Client: The target is a bacterial PilZ domain-containing protein.

Target sequence: MPPAVYERERRSSRVFMRIRVLLAGKNQQGRRFRHVCETIVISAHGALLYFDQDLEMGSILVLTNPFTADEQECRVVYVGEDSDKGRRVGIEFVTPAPRFWGIEFTHPDWAPAQGGSLRGN

Starting minibinder: SDLEELEEILRTLRELKPYNPEMLSVMIARMEEAIRMHRNGELSKRETREIIRIFRQRIENFKKFLEFVEREENQ

The predicted pose of the binder on its target:
């Protein structure tokens, strides 16, 4: 069966996981920030998270994993409306970072992951 | 012994403030797996030492992160 379209597809590698990470960059007012924020969904390609600074679509931020200290540049690809739960922001890693989160994402057409791999995260 | 070091890391992980509880649970499960593999002879000495090094570094990184968080909460 060819990859579907398939699943590329449906981003079957997305995981609902609340992770507090460090996000740094500049807001729309040009002010630098460095704040902890919490993810809603993570993937090999990025995350959806809550963050209440005014961010410009397309701006570059730096995300830091608190366990590995890995820093990855990411791009704002979605800015949601304010809500009682906060503002949702979508980010996408500028350079693919499949190991950033310290877990292995299972993809439907992957070989079974060495997901708890102790060497790679 | 290497087993004693692995078990110490597991105890430390279990005692950390659960600021990122889901991620911490993953790390605990990975350490439990490492201990099981070590006891079954499924890890080389080199692999075991690398696991120990990596997890100790991660604990240290997380403790520094917690210090940052606590300083911000006290401002």

Consultant: All structures and outcomes here are computed predictions, not measurements.

Client: What does F65V do? The binder's Phe65 rests against the target's Val36 and Pro66.

Consultant: The modelled interaction gets much weaker, with no reliable binding arrangement. Valine is probably too short to cover that hydrophobic patch.

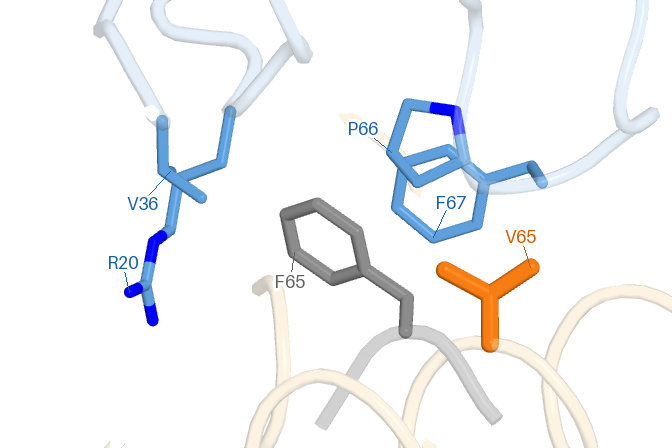
F65V near the target's Val36 and Pro66, with the old side chain gray, the new orange and target residues blue. Here and below, any dashes link polar atoms that lie close in one sampled model; a bond that most other predictions lack is treated as absent in the text.

Client: And L24K, E47N and F62Q? Leu24 and Phe62 touch the target's Phe67, Phe62 hydrogen-bonds backbone to backbone with its Pro66, and Glu47 pairs with its Arg119.

Consultant: Predicted binding falls sharply, and no convincing pose emerges. Polar groups around the target's Phe67 may be responsible, though no change is isolated.

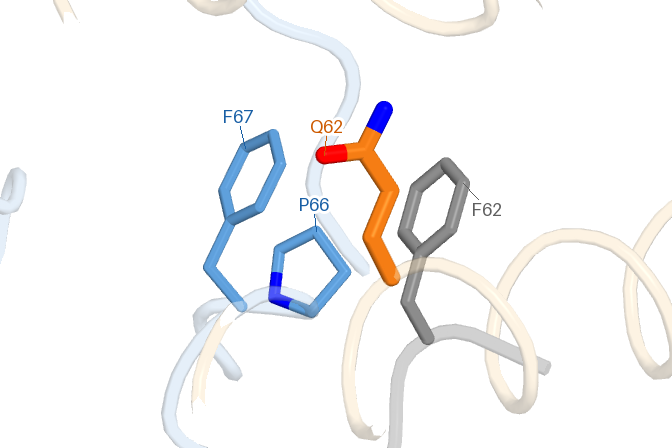
F62Q beside the target's Pro66 and Phe67.

Client: What if E22Q and E47L accompany F65V? Glu22 touches the target's Met17 and Arg18; the others meet Arg119, Val36 and Pro66.

Consultant: The modelled interaction is far weaker and the placement uncertain. F65V does that alone, so we learn little about its companions.

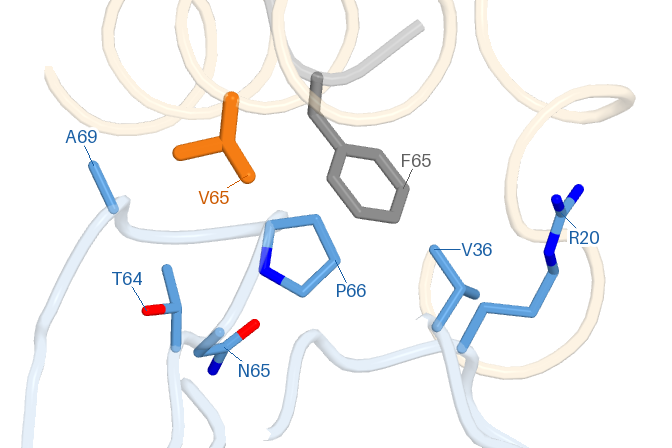
F65V with the target's Arg20, Val36 and Pro66.

Client: How about Y19M with E22F? Tyr19 lies against the target's Arg20 and Val36, its backbone bonding to Arg20, while Glu22 meets Met17 and Arg18.

Consultant: The modelled interaction strengthens, making this the incumbent. Met19 touches the target's Arg20, Phe22 its Met17, and the binder's Met23, Arg58 and Phe65 gain contacts. Better nonpolar packing may explain it, but the credit cannot be divided.

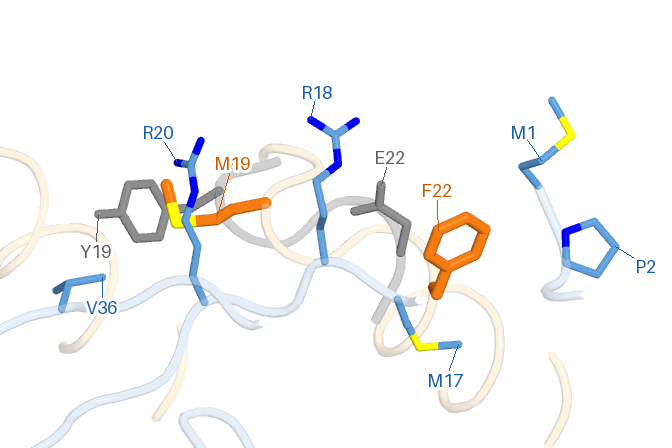
Y19M and E22F near the target's Met17, Arg18 and Arg20.

Client: Next, I51L, Q57N and F65Y? Ile51 and Gln57 graze the target's Leu118 and Phe67 respectively; Phe65 covers its Arg20, Val21, Val36 and Pro66.

Consultant: This variant is predicted to bind more weakly. Leu51 loses contact, Asn57 changes little, and Tyr65 trades the target's Arg20 and Val21 for Leu22. The added hydroxyl may shift the ring.

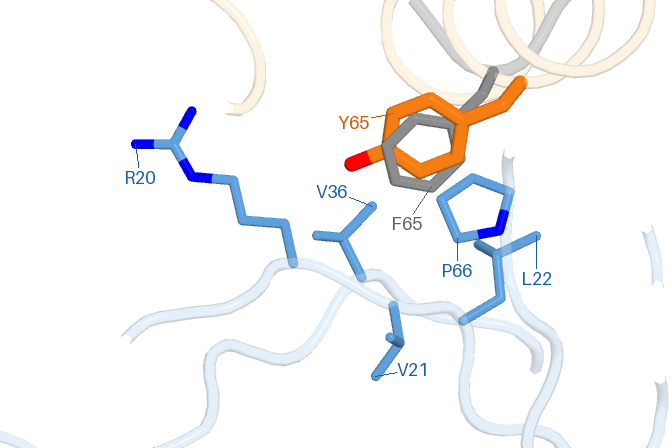
F65Y among the target's Arg20, Val21, Leu22, Val36 and Pro66.

Client: What about F22D, R30Q and F68V? Phe22 touches the target's Met17, Arg30 bonds to its Gly120 backbone, and Phe68 contacts its Leu22, Arg34 and Val36.

Consultant: Together they give a stronger modelled interaction and a new incumbent. Asp22 keeps the Met17 contact and adds a salt bridge and a hydrogen bond to the target's Arg18. Gln30 settles against its Leu118, while Val68 makes only faint contact. Less positive charge facing an arginine-rich target plausibly helps.

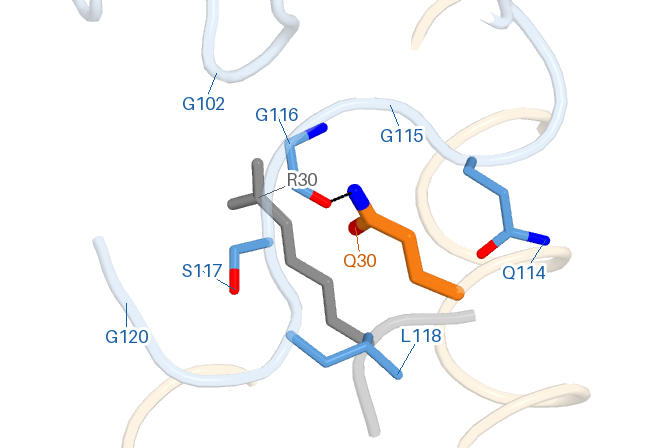
R30Q near the target's Leu118 and Gly120.

Client: And E47Q, I54E and L66A? None of those binder residues steadily touches the target.

Consultant: The modelled interaction weakens greatly. The replacements make no steady contact either, although the binder's Asp22 leaves the target's Met17 and Phe62 loses its backbone bond. Removing hydrophobic side chains might unsettle the binder's helices.

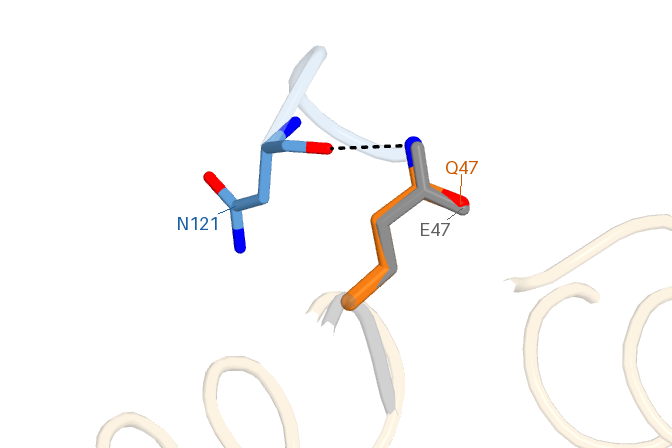
E47Q near the target's Asn121, with the earlier binder overlaid on the variant's pose.

Client: R58V with N61I? Both original residues touch the target's Phe67, and Asn61 hydrogen-bonds to its backbone.

Consultant: Predicted binding is much weaker, without a dependable pose. Isoleucine cannot supply that side-chain bond and valine lacks arginine's reach; either could matter.

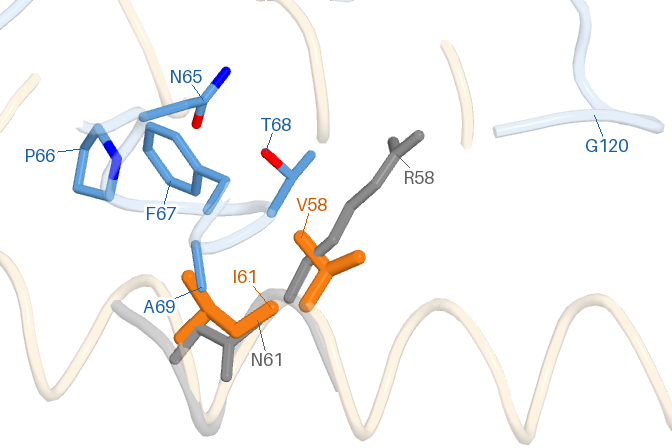
R58V and N61I near the target's Phe67 and Thr68, overlaid on the earlier design's pose.

Client: M19L alone? Met19's backbone bonds to the target's Arg20.

Consultant: The modelled interaction becomes far weaker. Leu19 touches Arg20 without that bond, and the binder's Asp22 loses its salt bridge. Branching may displace this end of the helix, though the contacts hardly explain so large a drop.

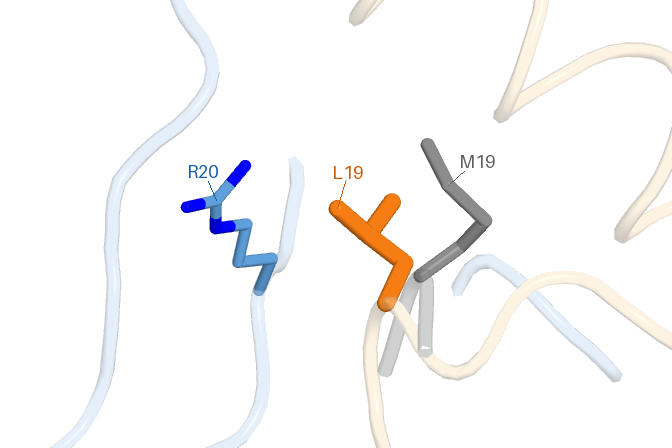
M19L beside the target's Arg20.

Client: What do E47K and I51M do? Glu47 has no steady partner, and Ile51 brushes the target's Leu118.

Consultant: Predicted binding is about the same, so the incumbent stays. Lys47 finds no partner. Met51 reaches Leu118 as the binder's Gln30 lets go, perhaps an even trade.

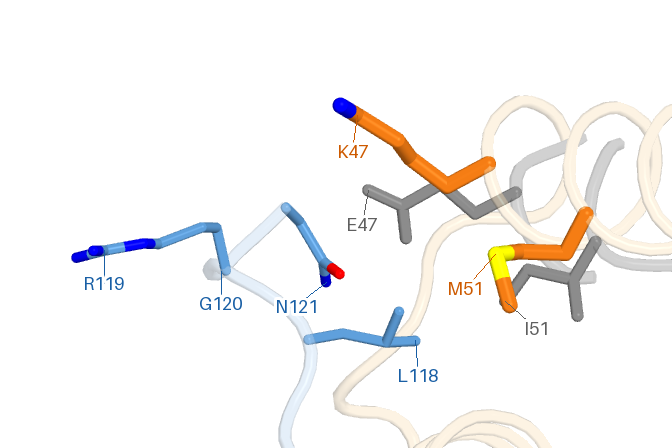
E47K and I51M near the target's Leu118 and Arg119.

Client: And F62Y with F65V? Phe62 contacts the target's Pro66 and Phe67; Phe65 spans its Arg20, Val21, Val36 and Pro66.

Consultant: The result is a much weaker modelled interaction with no settled pose. F65V probably suffices, leaving Tyr62 unjudged.

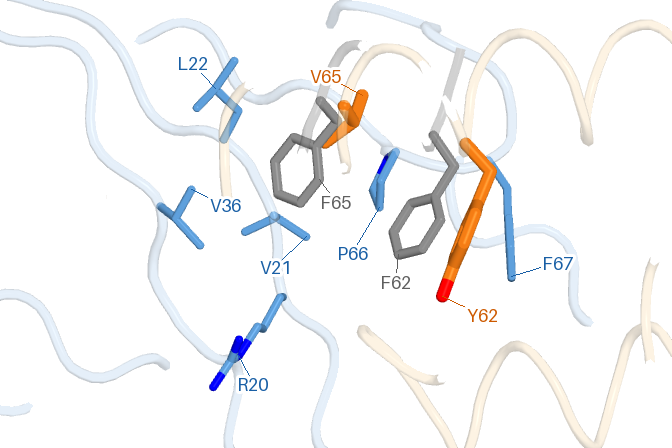
F62Y and F65V by the target's Val36, Pro66 and Phe67.

Client: Q30S? Gln30 leans on the target's Leu118.

Consultant: The modelled interaction gets weaker. Ser30 only skims the target's Gly116 and Leu118, suggesting that this position needs more length.

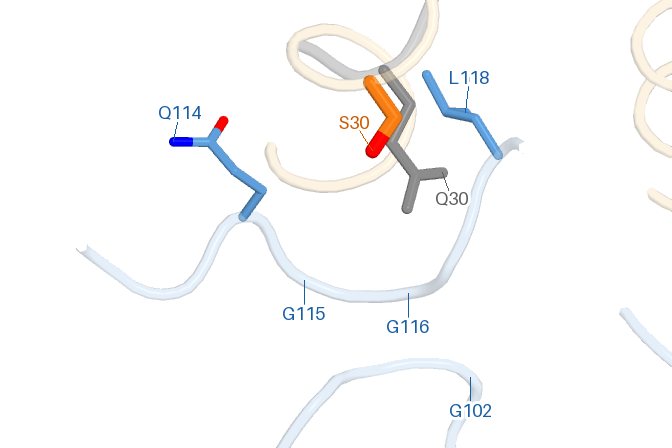
Q30S near the target's Gly116 and Leu118.

Client: How do A34D, F65L and L66A fare? Ala34 grazes the target's Leu118, Phe65 covers the Val36 patch, and Leu66 has no steady contact.

Consultant: Predicted binding drops steeply, and the placement is unreliable. Leucine may be a poor substitute for the ring, but the other changes could also disturb the binder's fold.

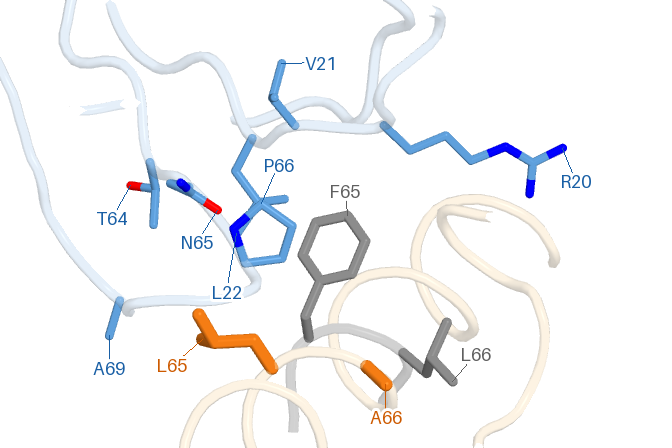
F65L and L66A near the target's Val21, Leu22 and Pro66.

Client: M27H, E42K and E47I? Only Met27 has a steady partner, the target's Phe67.

Consultant: These weaken the modelled interaction. His27 still touches Phe67, while the other two remain out of contact. Polar histidine may suit that ring less well, or losing two acids may hurt.

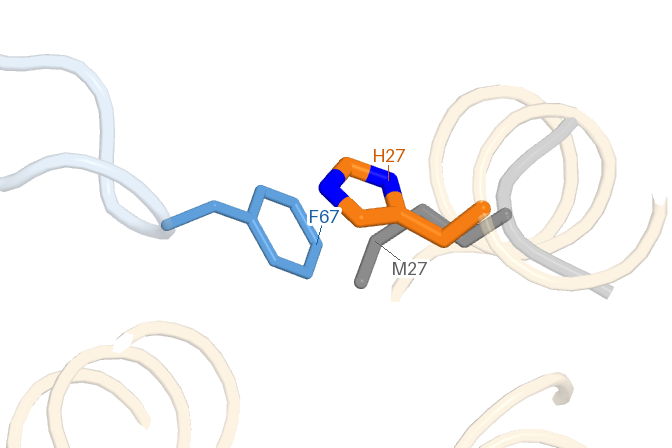
M27H beside the target's Phe67.

Client: What about E42Q and L43F, in a binder loop with no steady target contact?

Consultant: The modelled interaction is essentially unchanged, and the incumbent stands. Phe43 just brushes the target's Leu118, apparently too lightly to matter.

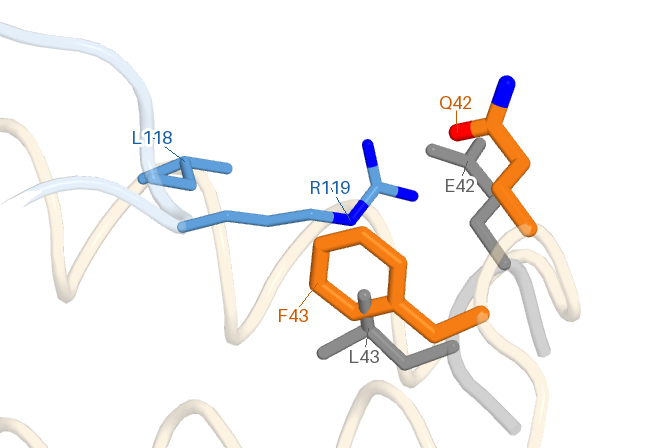
E42Q and L43F near the target's Leu118 and Arg119.

Client: E33N with E72D? Glu33 skims the target's Leu118; Glu72 touches its His35 and Val36, bonding to the Val36 backbone.

Consultant: Weaker binding is predicted. Asn33 loses contact, and Asp72 only grazes the target's Arg34 and Val36. Aspartate, one carbon shorter, probably cannot reach the backbone.

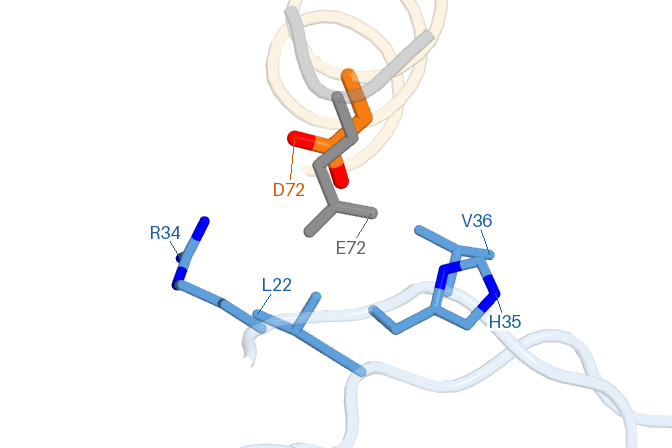
E72D near the target's Arg34, His35 and Val36.

Client: And N20E? The binder's Asn20 touches the target's Phe67.

Consultant: The modelled interaction gets stronger, and this variant becomes the incumbent. Glu20 keeps that contact, adds the target's Ile19 and Arg20, and forms both a salt bridge with Arg20 and a hydrogen bond to its backbone. These gains apparently outweigh Asp22 losing its salt bridge to the target's Arg18.

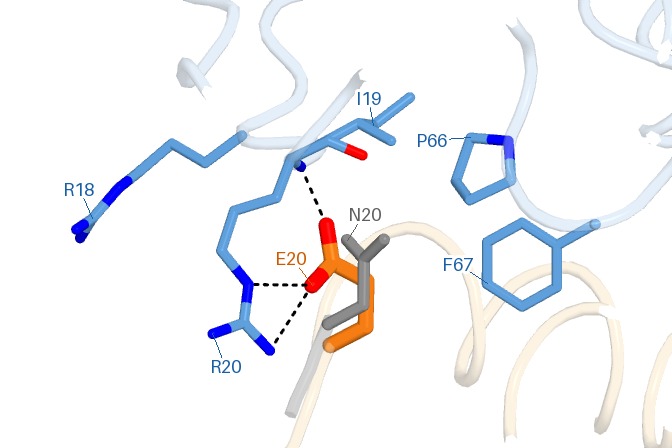
N20E among the target's Ile19, Arg20 and Phe67.

Client: E20G, E33A and F62N? Glu20 holds the contacts just described, Glu33 grazes the target's Leu118, and Phe62 rests on its Phe67.

Consultant: Much weaker predicted binding follows, with no trustworthy pose. Stripping packing from Phe67 at two positions is a likely cause.

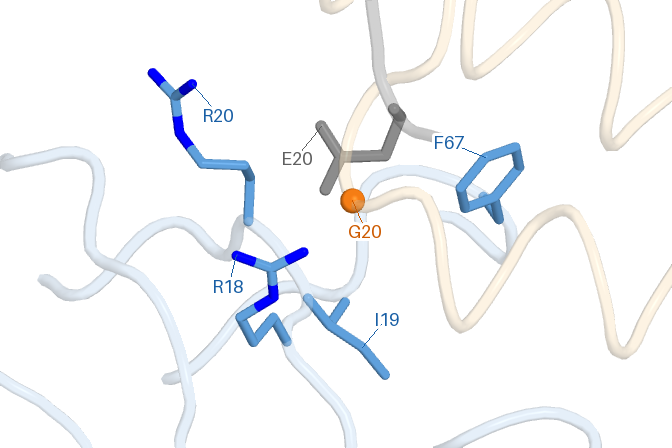
E20G near the target's Ile19, Arg20 and Phe67.

Client: What about E20Q and E47R? In the incumbent, Glu20 and Glu47 form salt bridges with the target's Arg20 and Arg119 respectively.

Consultant: The modelled interaction holds about level, so neither is kept. Both bridges disappear, but Gln20 retains the packing and hydrogen bond, and Asp22 pairs with the target's Arg18 again. Reach and hydrogen bonding may matter more than charge at position 20.

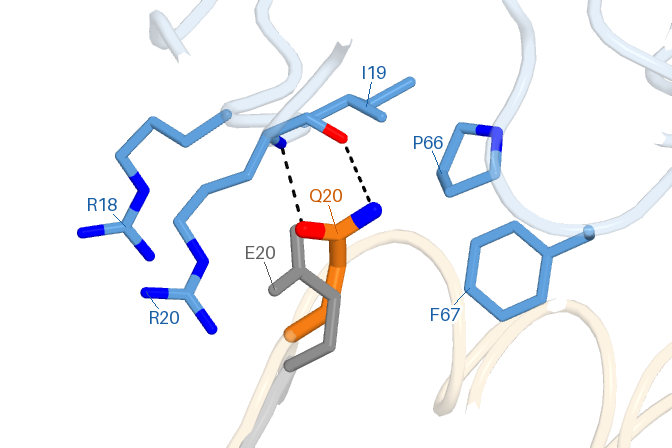
E20Q among the target's Ile19, Arg20 and Phe67.

Client: Which design is best overall?

Consultant: The incumbent, carrying Y19M, N20E, E22D, R30Q and F68V. Its modelled interaction is far stronger than the starting design's, and its interface is confidently predicted.

Final sequence: SDLEELEEILRTLRELKPMEPDMLSVMIAQMEEAIRMHRNGELSKRETREIIRIFRQRIENFKKFLEVVEREENQ

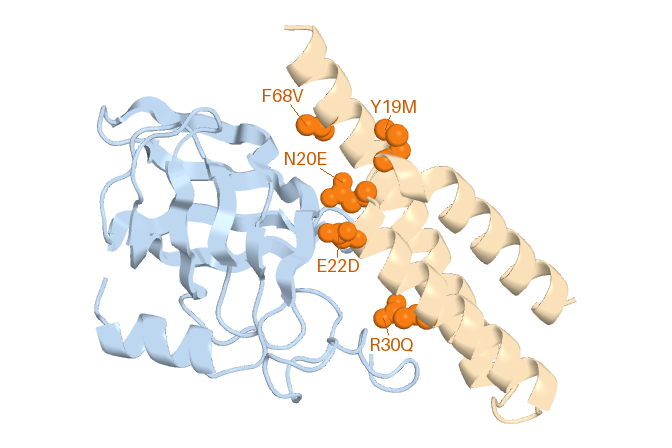
The final complex, with the target pale blue, the binder pale orange and side chains differing from the start as orange spheres.

Client: So what does this target want?

Consultant: The predictions favor hydrophobic cover for two areas. The binder's Phe65 spans the target's Val36 and Pro66, while Met23, Leu24, Met27 and Phe62 surround its Phe67, joined by Arg58 and the hydrogen-bonding Asn61.

Along the target's strands, they favor long polar side chains that reach the backbone: binder Glu20, or possibly glutamine, for Arg20, and Glu72 for Val36. Asp22 suits the target's Arg18, and Gln30 its Leu118. Binder position 47 seems tolerant, even of reversed charge.

The clearest things to avoid, each seen alone, are valine at binder position 65, leucine at 19 and serine at 30. Combined changes also caution against polar replacements for the hydrophobic residues around the target's Phe67, and against removing nonpolar side chains that may support the binder's fold.